# Editing an antibody Fv against a Flavobacteriales PIN domain protein

The target, a PIN domain-containing protein from a Flavobacteriales bacterium: MKLLLDTHVLLWFQAGDQALPKAAEQAIRSEANEAFVSMVSFWEIGLKHSIGKLPLRKPLDVFLSTITEAAFQILPLDIPHIVASSALPLHHRDPFDRMLIGQAKHEGMHLITVDAQFRAYDVPLIGL

The starting Fv, with heavy (HC) and light (LC) variable domains: VH: QVQLVESGPGLVQPSQSLSITCTVSGFTSTEYADHWVRQSPGKGLEWLGVIFYNDEKRYNAAFISRLSITKDNSKSQVFFKMNSLQPNDTAVYYCDRHDVVNDEDNYWGQGTLVTVSA VL: DVLMTQSPLSLPVSLGDQASISCRSSQTFPEILAFLALEWYLQKPGQSPKLLIYKLSNRAYGVPDRFSGSGSGTDFTLKISRVEAEDLGVYYCFQSLKFPPTFGGGTKLEIK

Computed backbone of the complex, before any changes:
């Protein structure tokens, strides 16, 4: 399966945090799956860091490079992702979440998330 | 379930120091921020400072000269100290833990009233 | 510091009414940054504040869908479509976009 991590799941996985459900962790680690991280999540991390809401143990550029050097594939943002996101129902307005949903729908991916608000969208979910 | 409990002195004499302990239980995430907020009649809610899981600290400039926030992870405790209290420091003092990853996870203690006698 | 100015200070309602609470910031928040850091709290008498809305418009766990948050720029709004007795208390907006984080002055939702 192609898996797209939401930003929370990415951060928990990188930290080895117990908040990450075992089913989500197992799916990400499985060799049967292709785990993707979106540039949208990198942008969200950068913005949260810049406003002081997300402290990091290392400089931002080092932290993000560590993710790019891991076994994740990096999903760039593309015009079809933006089109898919703009067509989503307005169940909530978080632009980062909406872009991730649009990307997953367009690319045929499962979203890995613990956020129950994602259930309102027509996209396969793992972690709930 | 997550609980935060503030423990403080209740009554403080002018120019003395205030020490409050926040004891946290039931919290499982490793990336968090512990905020301190006070509430006084007429002034509402005032943010005082924060200590993060990685020991990074930030203080409101209005209090920075007299405020110290520390923690003991082995006891799941956060310590708030403020020097040189005056009657206008009378307030309910709260600790408030935010999960820095999951923005929905925001937990407040019940608060502790601190009265600075006139 | 970013000043968060709430209006009205007191909002008397009948049960079942719609209610709208305004919060205005002293600095402009671009919409994308407001989604990171704009929150609403409800404080009932004798209780600590409780998170109601996070990321501008997301309802916290257990918050009914009659609550909705919105806004951009300097103007942010909390709406309650049908007020119930459990909704009474003081509402605070909160920004953590610009240091230091600041609360609004509060809006008391009360019975006429």
């Amino acid at each position: 399966m192609k898996l797209l991590l939401d930003t929370h799941v990415l951060l928990w996985f990188q930290a080895g945090d117990q908040a990450l459900p075992k089913a989500a962790e197992q799916a990400i680690r499985s060799e049967a799956n292709e785990a993707f991280v979106s540039m949208v999540s990198f942008w969200e991390i950068g913005l949260k860091h810049s406003i002081g809401k997300l402290p990091l143990r290392k400089p931002l550029d080092v932290f993000l490079s560590t993710i790019t050097e891991a076994a994740f594939q990096i999903l760039p943002l593309d015009i079809p992702h933006i089109v898919a996101s703009s067509a989503l129902p307005l169940h909530h307005r978080d632009p980062f979440d909406r872009m991730l949903i649009g990307q997953a729908k367009h690319e045929g991916m499962h979203l890995i998330t613990v956020d129950a608000q994602f259930r309102a969208y027509d996209v396969p979910l793992i972690g709930l | 379930q997550v609980q935060l409990v503030e423990s403080g002195p209740g009554l403080v004499q002018p120019s003395q120091s205030l020490s409050i302990t926040c004891t946290v239980s039931g919290f499982t995430s490793t990336e968090y921020a512990d905020h301190w907020v006070r509430q006084s009649p007429g002034k509402g809610l005032e943010w005082l400072g924060v200590i993060f899981y990685n020991d990074e600290k930030r203080y409101n400039a209005a209090f920075i000269s007299r405020l110290s926030i520390t923690k003991d992870n082995s006891k799941s405790q956060v310590f708030f100290k403020m020097n040189s209290l005056q009657p206008n420091d009378t307030a309910v003092y709260y600790c408030d833990r935010h999960d820095v990853v999951n923005d929905e996870d925001n937990y407040w203690g019940q608060g502790t009233l601190v009265t600075v006698s006139a | 510091d970013v000043l968060m100015t709430q209006s009205p200070l007191s909002l008397p309602v009948s049960l079942g009414d719609q209610a709208s609470i305004s919060c205005r910031s002293s600095q402009t928040f671009p919409e994308i940054l407001a989604f990171l850091a704009l929150e609403w709290y409800l404080q009932k008498p004798g209780q600590s504040p409780k998170l109601l809305i996070y990321k501008l418009s997301n309802r916290a766990y257990g918050v009914p869908d009659r609550f909705s948050g919105s806004g951009s720029g300097t103007d942010f709004t909390l709406k309650i479509s049908r007020v119930e007795a459990e909704d009474l208390g003081v509402y605070y907006c909160f920004q953590s976009l610009k240091f230091p984080p600041t609360f609004g002055g509060g809006t008391k939702l009360e019975i006429k």

Every structure and outcome here was computed, and none was measured. Numbering is sequential along each chain. Antibody residues carry HC or LC, and unprefixed residues belong to the target.

The site combined helical surfaces with neighboring loops. HC CDR1 hydrogen-bonded to D17, HC CDR2 lay against P55 and R57, and HC CDR3 reached H8, L11, W12, K48 and K53. The light chain covered hydrophobic L47, I51, P95 and F96 and met acidic E44 and D94. Each variant was built on, and compared with, the incumbent, the best design up to that point.

## 1. HC T28S, HC K57T and LC P101H

This variant came out ahead in the prediction and became the incumbent. HC position 28 only grazed D17 and Q18 before and after, and the other edited positions had no stable contact. LC L36 even lost a backbone hydrogen bond to K53. The contacts did not explain the gain, and no single edit could be credited.

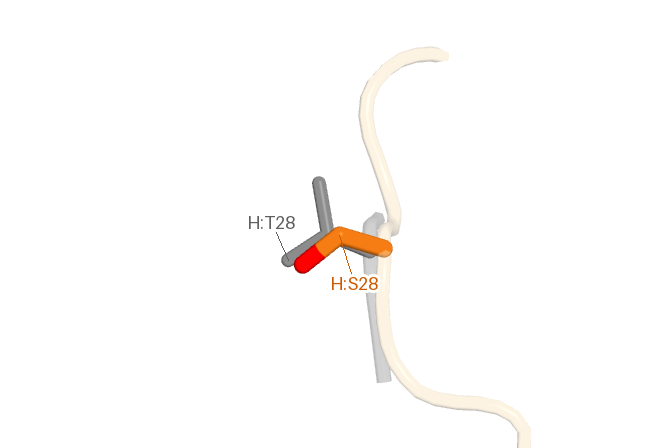
HC T28S, with the old side chain gray and the new one orange; target residues, blue in these close-ups, are too distant to appear. Each close-up shows one of several predicted models, with close polar atoms joined by dashes; only those that persist from model to model count as bonds in the text.

## 2. HC Y53Q and HC D103Y

Predicted affinity fell sharply, and the incumbent stayed. HC Y53 had hydrogen-bonded to the P55 backbone and rested against P55 and R57, while HC D103 had formed a salt bridge with K48. The variant could not be placed reliably on the target. Losing the ring, losing the charge or crowding CDR3 with tyrosine could each have contributed.

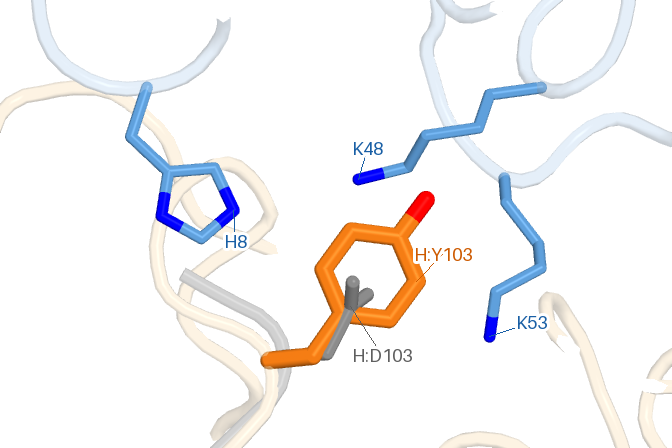
HC D103Y, superimposed on the earlier pose, with H8, K48 and K53.

## 3. HC S29L

This edit was computed to be strongly unfavorable and was dropped. HC S29 had hydrogen-bonded to D17, and with leucine the binding orientation became uncertain. A larger, nonpolar side chain probably fitted poorly beside that carboxylate.

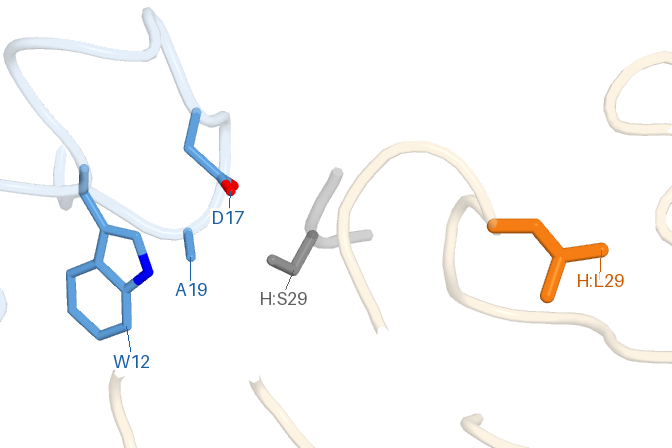
HC S29L, superimposed on the earlier pose, with W12, D17 and A19.

## 4. HC S28T, HC S29T and HC N102H

The trio was predicted to be harmless but no better, so the incumbent remained. HC T28 stayed peripheral, and HC H102 added H8 to the existing contact with W12. HC T29 traded the D17 hydrogen bond for packing against D17 and A19. That bond therefore seemed dispensable here, suggesting that leucine's size or lack of polarity had been the problem.

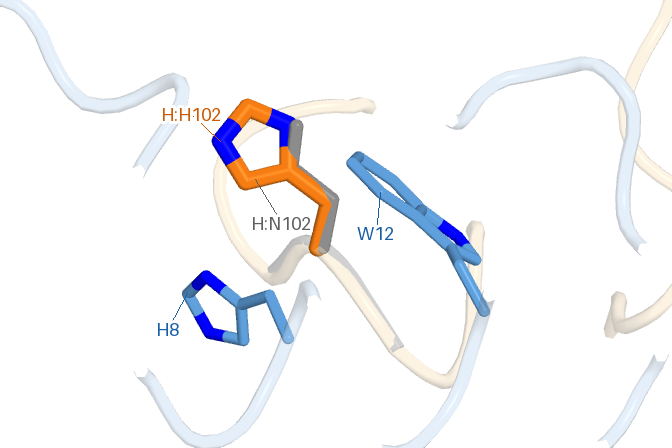
HC N102H beside H8 and W12.

## 5. LC K55V

The variant came out far behind in the prediction and was discarded. LC K55 had formed salt bridges with E44 and D94, whereas valine only brushed D94. Packing of HC E31 against A15 and of LC F35 against D94 also disappeared. This single edit suggested that the acidic patch needed a long, positive partner.

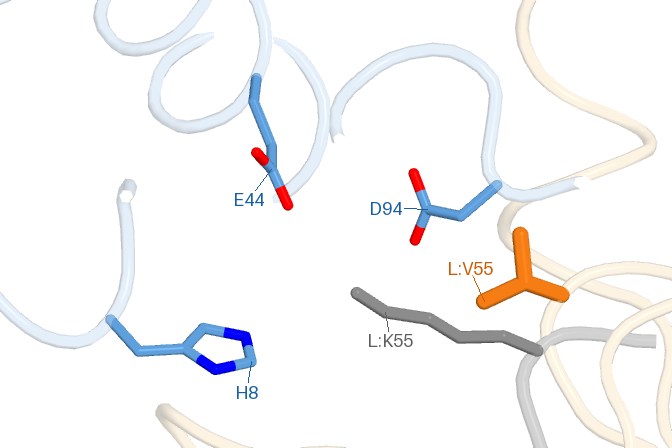
LC K55V with H8, E44 and D94.

## 6. HC S28N, HC F52L and LC L33W

Together these edits were predicted to be very harmful, and none was kept. HC N28 remained marginal, HC L52 preserved the P55 contact, and LC W33 pressed against L47 and I51, which leucine had only skimmed. HC V100 gained P55, while HC E31 lost A15. Tryptophan's bulk may have shifted the fit, but the contacts gave no clear cause.

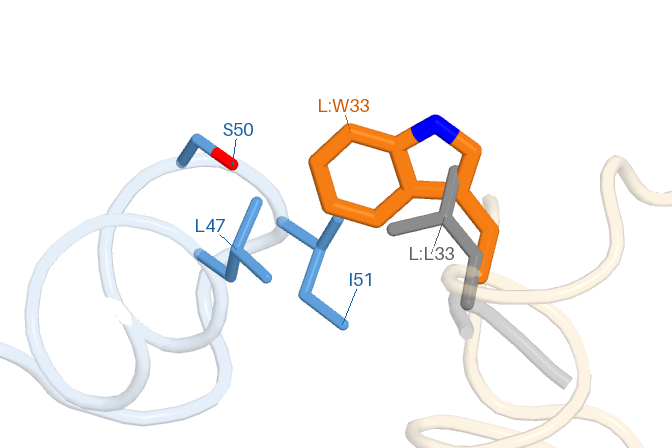
LC L33W beside L47, S50 and I51.

## 7. HC E31L and LC N58S

Predicted affinity rose, making this variant the incumbent. HC E31 had touched A15 while holding its negative charge near D17. Leucine kept the A15 contact and presumably relieved the repulsion. LC S58 gave up faint contacts with D94 and Q117. Elsewhere, HC N102 gained packing against H8, and LC I32 lost it against P95.

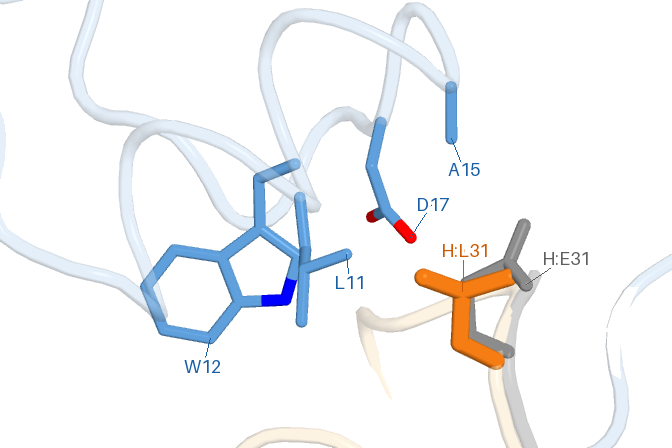
HC E31L among L11, W12, A15 and D17.

## 8. LC S58N

The reversion was computed to be neutral, and serine stayed. Asparagine recovered only a glancing contact with Q117. Because undoing this half of the previous pair made little difference, HC E31L was the likely source of that gain.

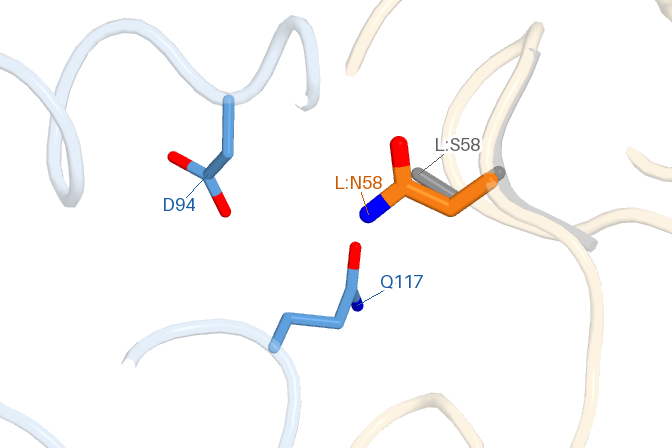
LC S58N near D94 and Q117.

## 9. HC S28D

Predicted affinity held steady, so the edit was not adopted. Like serine, aspartate only skirted D17, Q18 and A19. A negative charge seemed tolerable here, probably because this position sat more loosely against the loop than HC position 31 did.

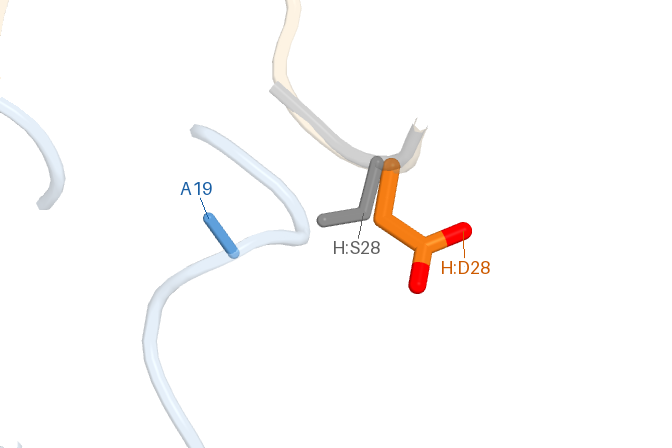
HC S28D near A19.

## 10. HC S28T and HC N106K

This pair came out level in the prediction and was left behind. HC T28 grazed D17 and Q18, and HC position 106 had no lasting contact with either side chain. LC K55 lost its salt bridge to E44, hinting that its pairing with D94 might suffice.

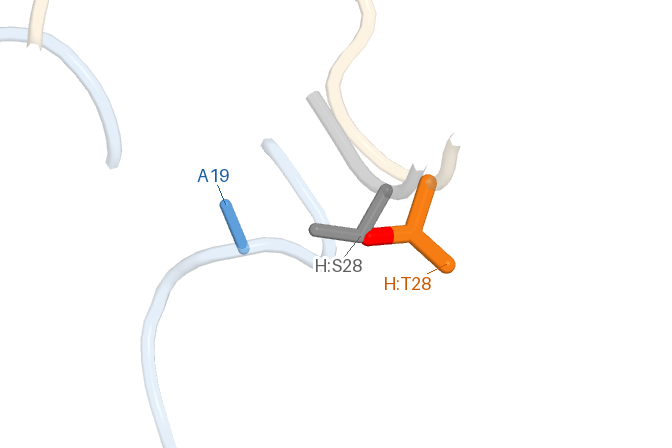
HC S28T near A19.

## 11. HC F52M and LC S96N

The edits were predicted to be harmless, without displacing the incumbent. Methionine took over phenylalanine's packing against P55, which HC V100 now also reached. LC N96 lay against K53 where serine had hydrogen-bonded to it. Nonpolar cover for the proline apparently did not require a ring at HC position 52.

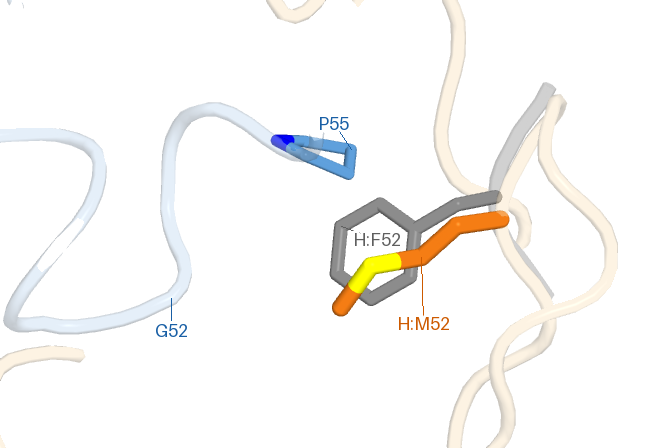
HC F52M with G52 and P55.

## 12. HC L31M

Predicted affinity barely moved, and leucine was retained. Methionine exchanged packing against A15 for light contacts with A15, D17, L54 and P55, while HC V101 lost a backbone hydrogen bond to K48. Both side chains are sizable and uncharged, which may explain their similar performance.

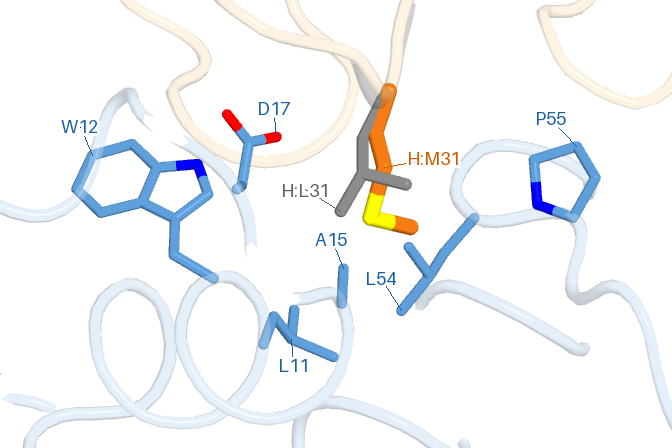
HC L31M amid L11, W12, A15, D17, L54 and P55.

## 13. HC E56D and LC E39D

Shortening both acids was computed to be neutral, leaving the incumbent in place. HC position 56 still just reached P55, and LC position 39 lost a faint contact with K53. These charge-preserving edits at the margin probably had little to disturb.

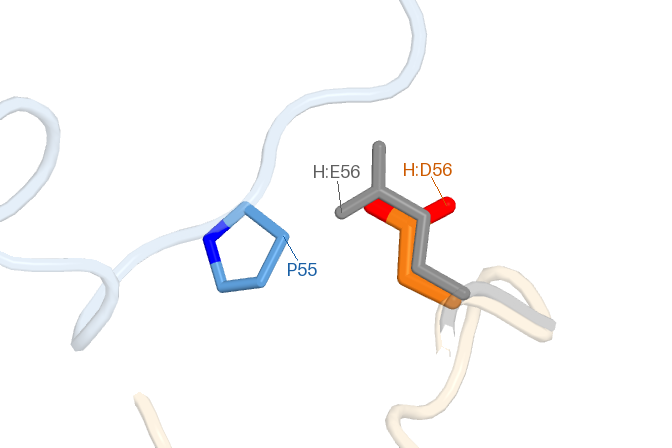
HC E56D near P55.

## 14. HC D99S

This edit was predicted to be helpful and was carried forward. Aspartate had only brushed W12, and serine made no persistent contact, so no new interaction explained the gain. Removing a charge from a partly sheltered spot, or letting CDR3 settle differently, were possible reasons.

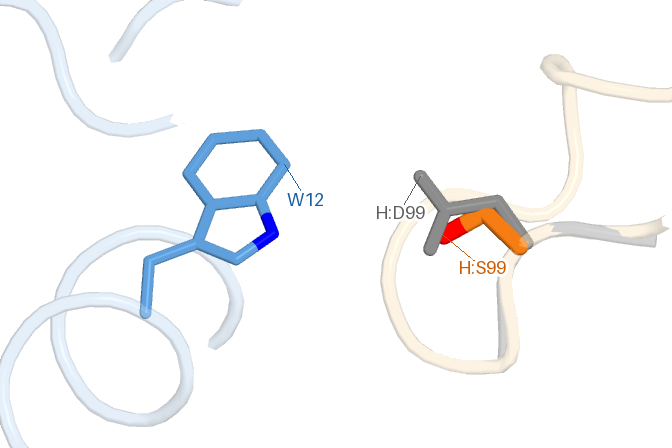
HC D99S near W12.

## 15. HC Y53K, LC L33F and LC L36M

Predicted affinity fell steeply, and the edits were rejected. HC K53 lost the tyrosine's hold on P55 and R57. LC F33 added L47 to the I51 contact, while LC M36 kept L47 and K48, lost I51 and made a backbone hydrogen bond to K53. HC L31 gained a backbone bond to D17. Losing the tyrosine was a plausible cause, but extra bulk at LC position 33 had also accompanied a large drop before.

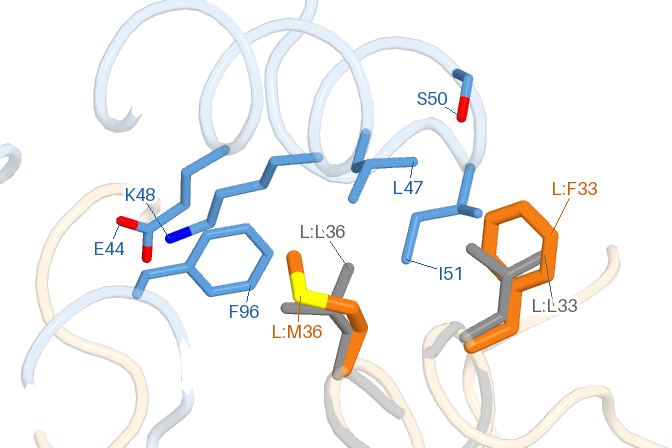
LC L36M and LC L33F with E44, L47, K48, S50, I51 and F96.

## 16. HC L31G and LC Y54Q

The pair was computed to be unfavorable, and the incumbent stood. Glycine lost the A15 packing and only grazed D17, while the framework edit LC Y54Q removed a faint Q117 contact. LC F99 gained G52, but LC L33 lost I51 and LC K55 lost E44. HC position 31 may have needed nonpolar bulk as well as neutrality, although the light-chain edit could have shared the blame.

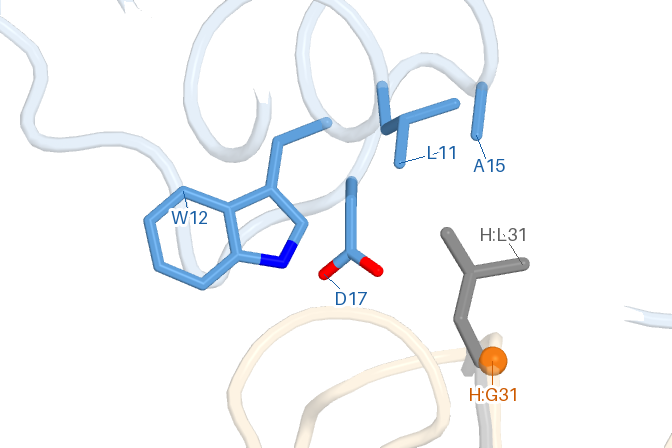
HC L31G with L11, W12, A15 and D17.

## The resulting design

Variant 14 was the best overall, far ahead of the start in the prediction and with a confidently modelled interface. It carried HC T28S, HC E31L, HC K57T, HC D99S, LC N58S and LC P101H.

Its sequence: VH: QVQLVESGPGLVQPSQSLSITCTVSGFSSTLYADHWVRQSPGKGLEWLGVIFYNDETRYNAAFISRLSITKDNSKSQVFFKMNSLQPNDTAVYYCDRHSVVNDEDNYWGQGTLVTVSA VL: DVLMTQSPLSLPVSLGDQASISCRSSQTFPEILAFLALEWYLQKPGQSPKLLIYKLSSRAYGVPDRFSGSGSGTDFTLKISRVEAEDLGVYYCFQSLKFPHTFGGGTKLEIK

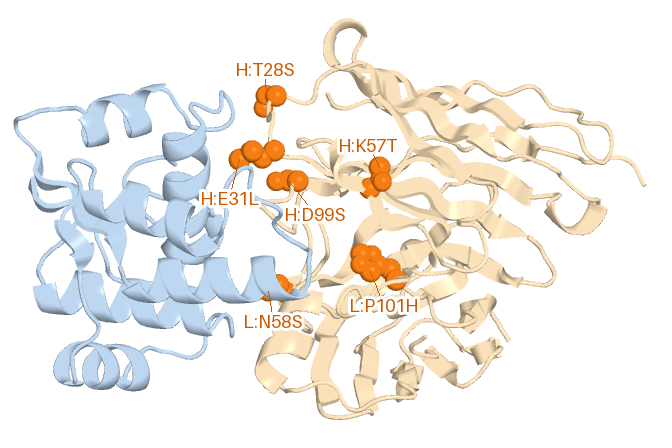
The final complex, with the target pale blue, the antibody pale orange and side chains changed from the start as orange spheres.

## What this target wants

The predictions favored small hydroxyl side chains at HC positions 29 and 30 beside D17, leucine or methionine at HC position 31 near A15, and lysine at LC position 55 facing E44 and D94. Serine was preferred to aspartate at HC position 99.

The best model also held P55 with HC F52 and HC Y53, and paired HC D103 with K48 and K53, although these positions were only edited in combinations. HC V100 and HC V101 supplied backbone hydrogen bonds and packing at the center, while LC I32, LC L33, LC F35, LC L36 and LC L97 covered the hydrophobic surface around L47, I51 and F96.

The predictions argued against leucine at HC position 29, an acid at HC position 31 and losing the lysine at LC position 55. Less certainly, they discouraged replacing HC Y53 or HC D103, putting glycine at HC position 31 and placing an aromatic ring at LC position 33.